# Side-chain substitutions in a minibinder against a rotifer nuclease toxin domain protein

The target is an HNH/Endo VII superfamily nuclease toxins domain-containing protein from Rotaria sordida.

Target sequence: MCGRKSRPDTDKPTFNNKADTSSTYRSEALNKAKDANGIARAQSPKSTTYVPEIRHGSPTGNKLRQYGYASQTGGSVTIRQDPATKYPDGESQKPHFNAGQTDEKLDQHHYFEKTNKK

Starting binder: SSQAVINFKQSLEDLEWTIDDIEDLIEKAKNKDPELVAQAEKKIKEGKQFIKEAKSKINSDAAVEKFRPKLEALAASLDDLMDELIKIVKQ

Predicted complex (target, then binder):
């Protein structure tokens, strides 16, 4: 009988120095997400939507703001705003943007400190 | 309403969020660079006036395309001011 079955970092990603950033302000973090993905700062998104938050295969009842952009490098980029998250073991994650190629795992985390809304 | 109208209204919300961030920066920078603060306050006022006008008039794809250049110009100007304010606050 195994004692612990949690996957490494399933609920608590480690800061990835190559993909992740930190900022004080939401707008600053979003700009860094754009920079990392070939999106000009003034570029309008193709879409802004609210998607269901899914954790462990189940909806939480929350909706997350998600942007779709055309990338200057050709293709589509998705940026989703996730709220501060408290994990079952009591640790927490700062609010952030998850970013990456559309329809792929959004592996970049662009964290920020200031959140005027939950 | 069309997807273009919905997207544009959500871009106005993002502009409001940027304005909120800049207002926090203004408070922290006002004793460090009053001229930059005055420039930022003027641009925020312009941005708020634009948002109010756009919200009342954006009801078609044609209206979106008419208003988009000003939205993008304001967003760029506010982002530049935010970068300058961050430098002042963090020095």
């Amino acid at each position: 009988m195994c004692g612990r079955k949690s996957r490494p970092d399933t609920d608590k990603p480690t800061f990835n120095n190559k993909a992740d950033t930190s900022s004080t302000y939401r707008s600053e973090a979003l700009n860094k997400a754009k920079d990392a993905n070939g999106i000009a700062r003034a570029q309008s998104p193709k879409s802004t939507t609210y998607v269901p938050e899914i954790r462990h295969g189940s909806p939480t009842g929350n909706k997350l703001r998600q942007y779709g952009y055309a990338s200057q490098t050709g293709g589509s980029v998705t940026i989703r705003q996730d709220p501060a998250t408290k994990y079952p073991d009591g640790e927490s994650q700062k609010p952030h943007f998850n970013a990456g190629q559309t329809d792929e795992k959004l592996d970049q985390h662009h964290y920020f400190e200031k959140t005027n809304k939950k | 309403s069309s997807q273009a109208v919905i997207n544009f209204k959500q871009s106005l919300e993002d502009l409001e969020w940027t304005i909120d961030d800049i207002e926090d920066l203004i408070e922290k920078a006002k004793n460090k660079d009053p001229e930059l603060v005055a420039q930022a306050e003027k641009k925020i006022k312009e941005g708020k006036q634009f948002i109010k006008e756009a919200k009342s008039k954006i009801n078609s794809d044609a209206a979106v395309e008419k208003f988009r250049p000003k939205l993008e110009a304001l967003a760029a100007s506010l982002d530049d001011l935010m970068d300058e304010l961050i430098k002042i606050v963090k020095q």

All structures and binding effects described here are computed predictions, and only experiments could confirm them.

## The region around target Y25 and S27

The first mutant combines D21T and D24S in binder helix 1. Both aspartates lie against target Y25; D24 hydrogen-bonds to it, and D21 bonds to the backbone and side chain of target S27. By the model, the mutant is much less likely to bind than its parent, the starting design. No reliable pose emerges, perhaps because small hydroxyl groups cannot replace the carboxylates.

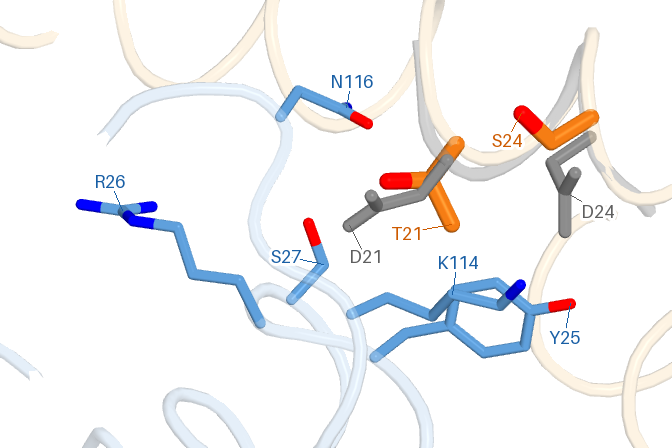
D21T and D24S, overlaid on the parent's pose near Y25 and S27, with old side chains in gray, new ones in orange and target residues in blue. Throughout, dashed lines are the polar contacts of just the one model drawn; the description keeps to bonds found in a majority of the models.

D24Q again replaces the binder's aspartate at Y25, while D79M changes a helix 3 residue that grazes target N31 and R41. Predicted binding becomes less likely. Q24 rests on target T115 instead of Y25, and M79 packs against N31 and R41. The added packing may not repay the lost Y25 contacts, although the substitutions cannot be judged separately.

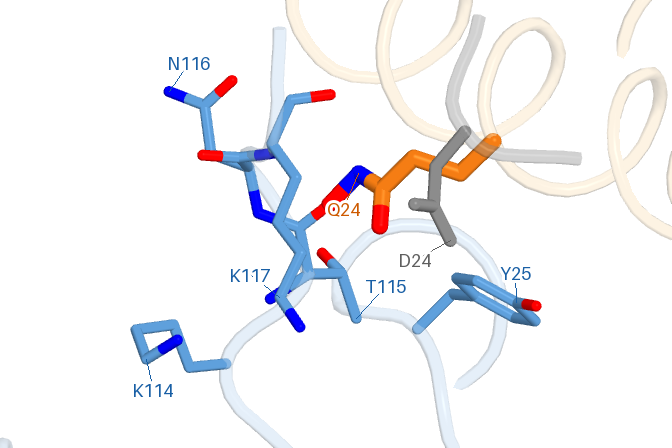
D24Q beside target Y25, K114 and T115.

S1M, at the binder's N-terminus, and S77K, in helix 3, replace serines with no lasting target contact. The modelled chance of binding is essentially unchanged, and the parent stays. Neither new side chain engages the target, which probably explains the tolerance. A salt bridge appears between binder E13 and target K117 without evident benefit.

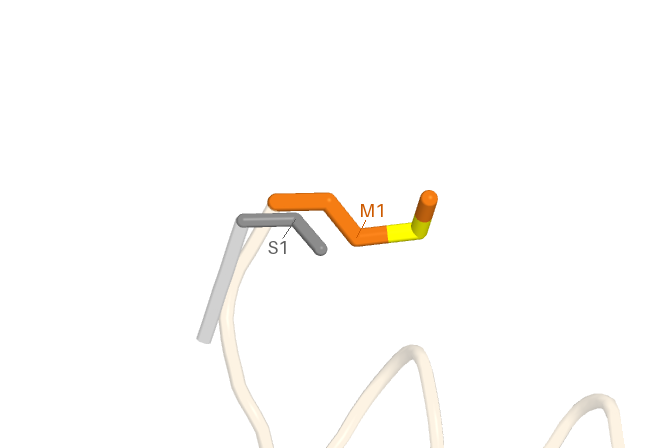
S1M, with no target residue near enough to draw.

D21Q alone changes the binder aspartate that touches Y25 and bonds to S27. The model finds this mutant far less likely to bind and cannot place it with confidence. Glutamine is longer and neutral, so the site may require aspartate's reach, its charge or both.

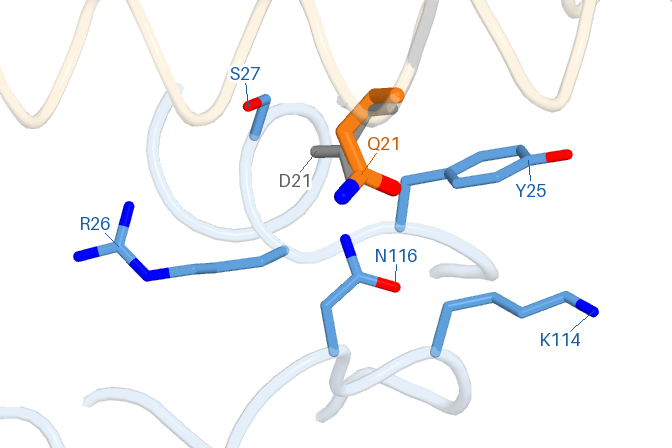
D21Q overlaid on the parent's pose, near target Y25, R26 and S27.

D21E lengthens the same S27 partner while keeping its charge, and K90L replaces a helix 3 lysine that only brushes target E28. Binding is again much less likely in the model, with no dependable pose. Since K90 is peripheral, the likelier cause is that an extra methylene carries the carboxylate past its hydrogen-bonding position.

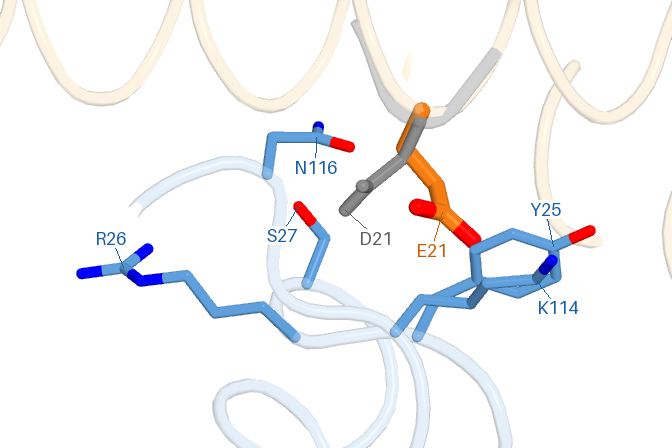
D21E overlaid on the parent's pose, beside target Y25 and S27.

## Helix 1 along target R26, R65 and their neighbours

D14Y and W17T alter successive turns of binder helix 1. D14 forms salt bridges with target R26 and R65 and both packs against and hydrogen-bonds to Y67, while W17 lies on target R26 and K117. The predicted likelihood of binding falls sharply, and the complex has no well-defined arrangement. Removing the charge between the arginines or the broad ring beside them could each account for this.

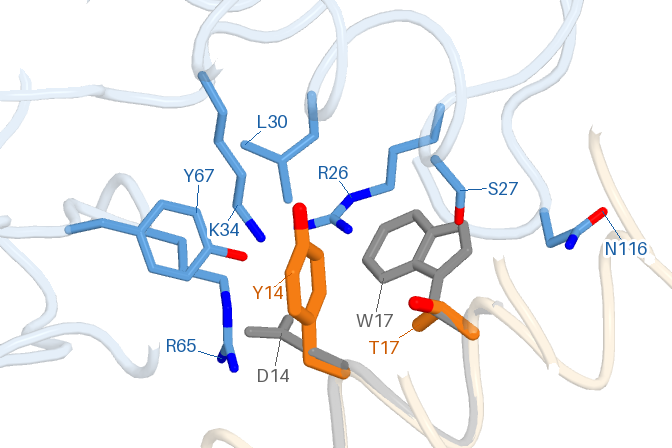
D14Y and W17T overlaid on the parent's pose, near target R26, R65 and Y67.

W17F puts a smaller aromatic ring in place of the tryptophan on R26 and K117. By the model, the mutant is about as likely to bind as the parent, which is retained. F17 still covers R26 and meets target T115 instead of K117, while binder D21 and D24 gain contact with target N116. Either ring seems adequate against the arginine.

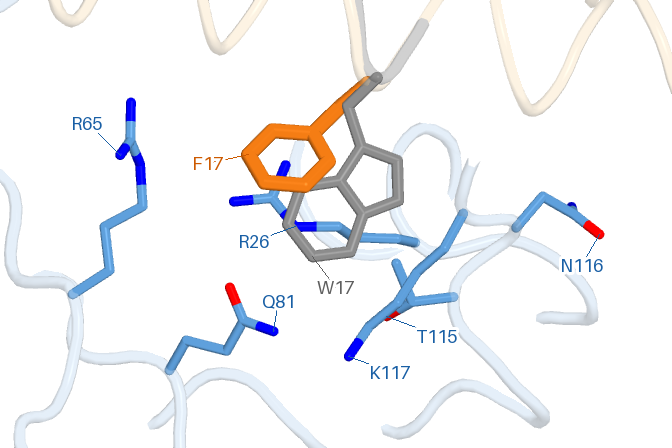
W17F among target R26, T115 and K117.

S11M replaces a binder serine at the edge of target P45, and D14S removes the carboxylate shared by R26 and R65. This mutant is predicted to be much less likely to bind. Its placement is uncertain, but serine cannot form salt bridges, which makes position 14 the stronger suspect.

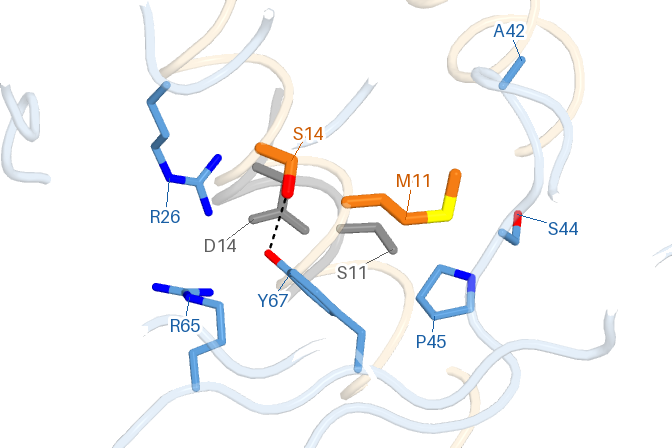
D14S and S11M, with target R26, P45, R65 and Y67.

N7Q extends a helix 1 asparagine that packs against target S47 and hydrogen-bonds to the T48 backbone. The computed prospect of binding hardly moves, and the substitution is not kept. Q7 only skims target K46, S47 and T48, suggesting that the asparagine's bond is dispensable here.

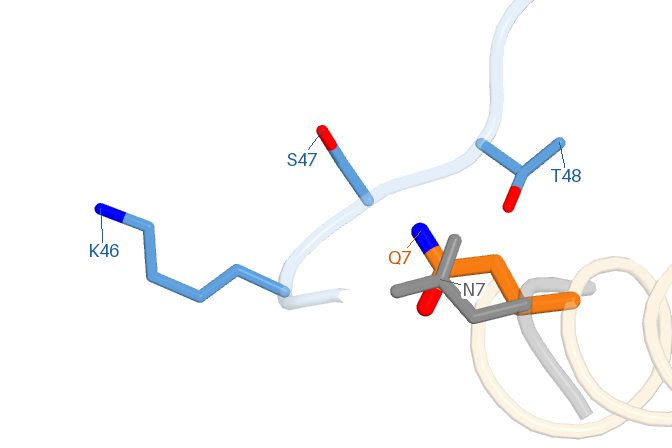
N7Q alongside target K46, S47 and T48.

D20H changes a binder residue in marginal contact with target N116 and K117, and D21N converts the carboxylate at S27 into an amide. The model rates binding far less likely and settles on no pose. Asparagine nearly matches aspartate in shape, so charge may matter at position 21 as well as length, though H20 could contribute.

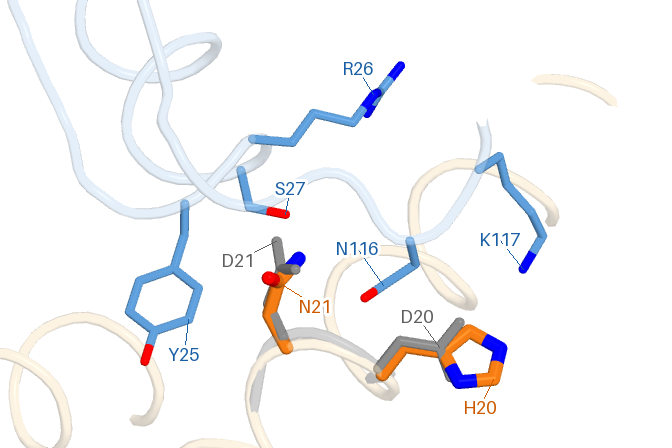
D21N and D20H overlaid on the parent's pose, near target S27, N116 and K117.

Q10T shortens a binder glutamine that lies on target T48 and R65 and bonds to R65 through its backbone. It comes with D21L, at the Y25 and S27 site. Together they make binding much less likely, by the model. T10 touches target T48 and Y67, while L21 touches Y25 and N116 but makes no bond to S27. Binder D24 also exchanges Y25 for N116. Leucine's inability to hydrogen-bond through its side chain is a plausible cause, in line with the other position 21 mutants.

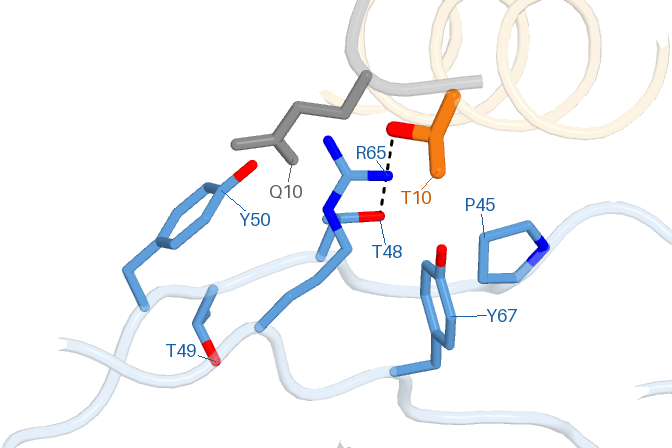
Q10T near target T48, R65 and Y67.

N7Q, at the S47 and T48 contact, is next paired with D14V, at the site of the arginine salt bridges. The mutant is far less likely to bind in the prediction. Q7 bonds to the target K46 backbone and packs on S47, while V14 touches only target L30, and binder E72 loses its bond to target S44. Because N7Q alone is neutral, the loss points to D14V, presumably through the missing charge.

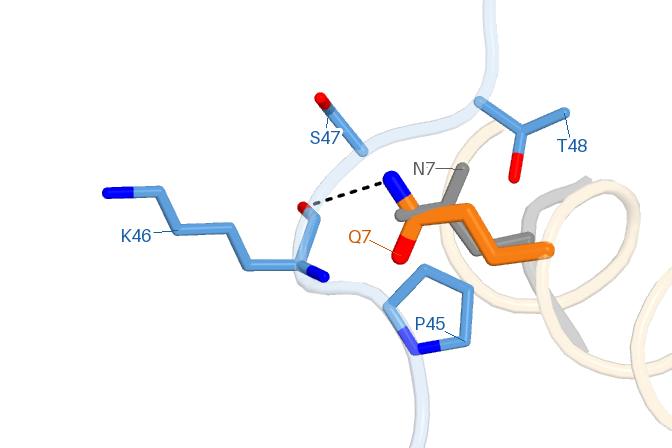
N7Q with target P45, K46, S47 and T48.

## The target segment from R41 to T48

N7T places a short, branched side chain where the binder's asparagine meets S47 and the T48 backbone. By the model, this mutant is more likely to bind, and it becomes the parent. T7 preserves both contacts and adds packing against target P45. Elsewhere, binder D21 gains a bond to target N116 and binder E72 packs on target A42. Threonine probably suits the site because it offers a hydroxyl for the backbone together with a small nonpolar surface.

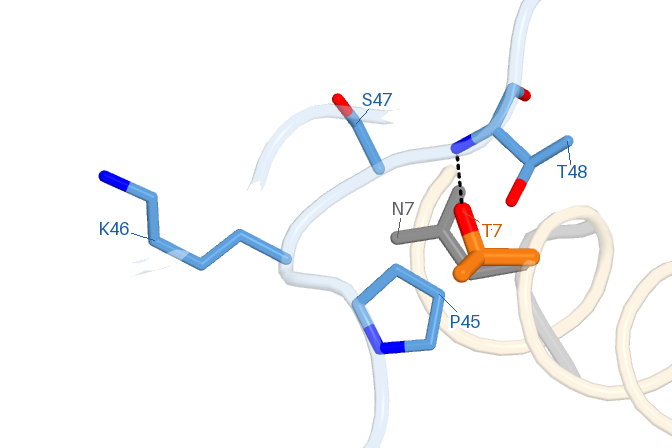
N7T beside target P45, S47 and T48.

E72D and D83S shorten acidic residues in binder helix 3. E72 packs on target A42 and bonds to the backbone and side chain of S44, while D83 forms a salt bridge with target R41. Against the new parent, predicted binding is much less likely. Neither replacement holds a steady contact, and binder T7 loses S47 and T48. Helix 3 may therefore help to seat helix 1, though which substitution matters more is unresolved.

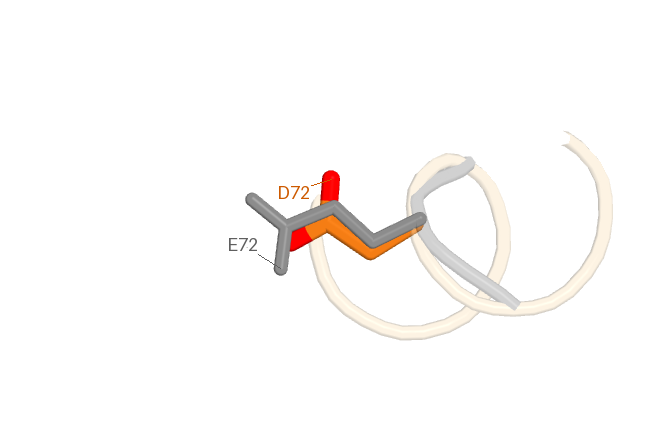
E72D, with the parent overlaid on the mutant's pose and no target residue within drawing range.

E13L removes a helix 1 salt bridge to target R65, and E72I replaces the glutamate at A42 and S44. The model judges the mutant less likely to bind. L13 makes no stable contact, I72 scarcely reaches A42 and S44, and binder D14 loses its own bridge to R65. Hydrocarbon side chains appear to be poor substitutes for this pair of polar contacts.

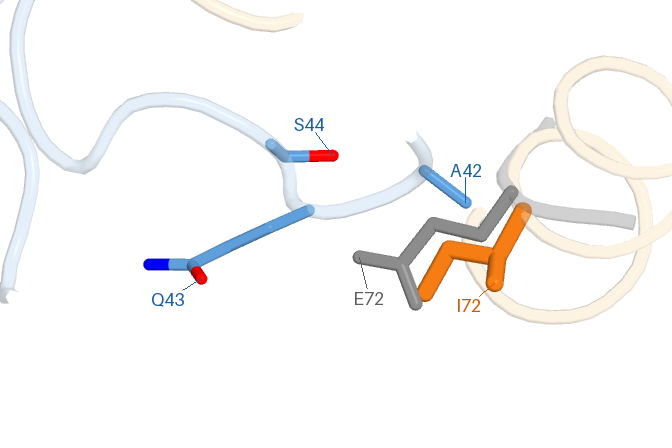
E72I near target A42, Q43 and S44.

R68Y changes a helix 3 arginine that makes only glancing contact with target S44. The modelled likelihood of binding drops steeply. Y68 has no persistent partner and the binder shifts, breaking the bond from its T7 to target T48 and a salt bridge from its D24 to target K114. The arginine's slight contact does not explain so large an effect.

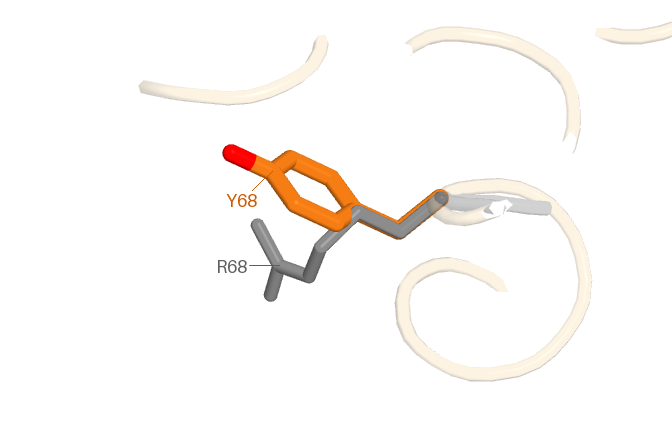
R68Y, with the parent overlaid on the mutant's pose and no target residue close enough to show.

## The T48–R65 surface and the target's C-terminal tail

Q10F and D20Y introduce aromatic rings into binder helix 1. In the parent, Q10 packs on target T48 and bonds through its backbone to R65, while D20 lies against target N116 and K117. The mutant is more likely to bind, by the model, and takes over as parent. F10 keeps the backbone bond and spreads across target T48, Y50 and R65, while Y20 extends along the tail to K118. Rings can pack well against tyrosine and the long side chains of arginine and lysine, so either substitution, or both, may supply the gain.

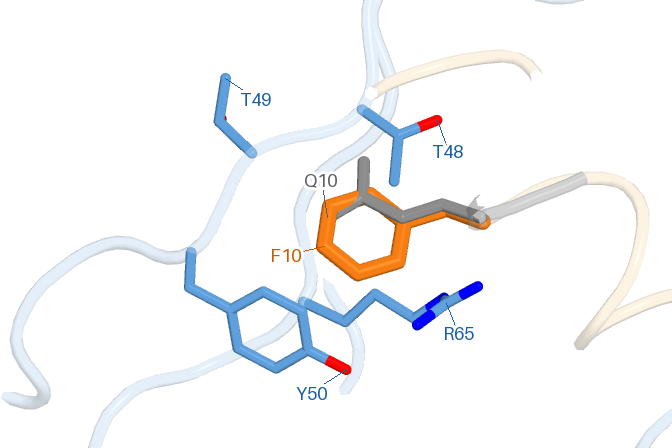
Q10F among target T48, Y50 and R65.

F10R replaces the binder's ring on T48, Y50 and R65 with a positively charged side chain. Binding is predicted to be far less likely. The binder adopts a different pose, in which R10 hydrogen-bonds to target N62. Lost ring packing and repulsion from R65 are both plausible reasons.

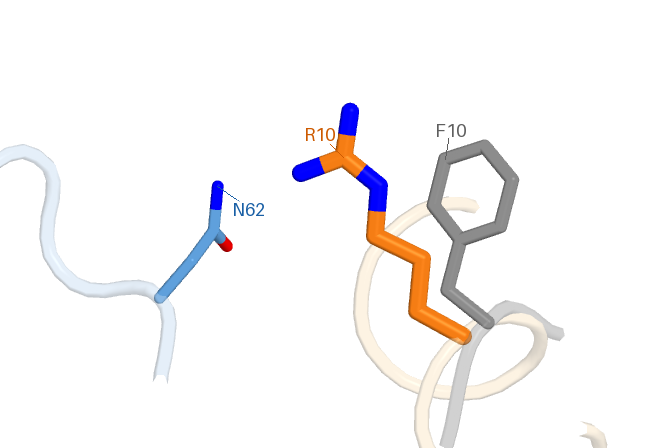
F10R near target N62, with the parent overlaid on the mutant's pose.

## What the target favors

The best design overall carries N7T, Q10F and D20Y, and it is more likely to bind than the starting design, by the model.

Final binder: SSQAVITFKFSLEDLEWTIYDIEDLIEKAKNKDPELVAQAEKKIKEGKQFIKEAKSKINSDAAVEKFRPKLEALAASLDDLMDELIKIVKQ

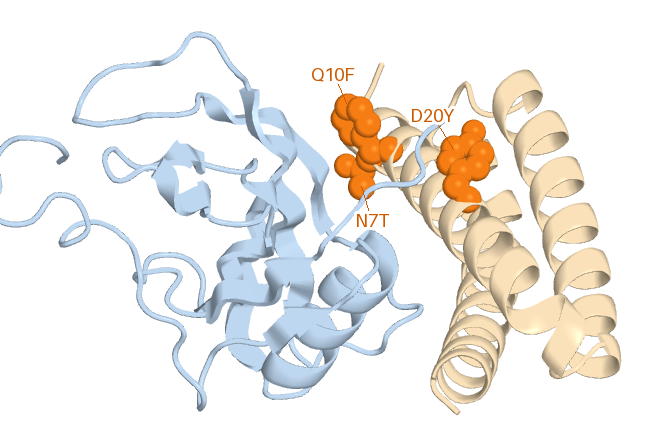
The final complex, with the target in pale blue, the binder in pale orange and side chains that differ from the start as orange spheres.

The predictions favor an interface built on binder helix 1, with aspartates at positions 14 and 21. D14 pairs with target R26 and R65 and bonds to Y67, while D21 bonds to S27 and N116. Every mutant that replaces either is much less likely to bind in the model, even those with glutamate or asparagine at 21, although most carry a second substitution.

Around these residues, the model prefers threonine at binder position 7, against target P45 to T48, and accepts tryptophan or phenylalanine at 17, against R26. Phenylalanine at 10 and tyrosine at 20 are favored as a pair. The binder's acidic E13, D24, E72 and D83, facing target R65, Y25, S44 and R41 respectively, seem worth keeping, though each is tested only in combination.

The predictions argue against arginine at binder position 10, tyrosine in place of R68, and exchanging the acidic contacts for hydrophobic ones. They favor added packing that leaves the existing salt bridges and hydrogen bonds in place.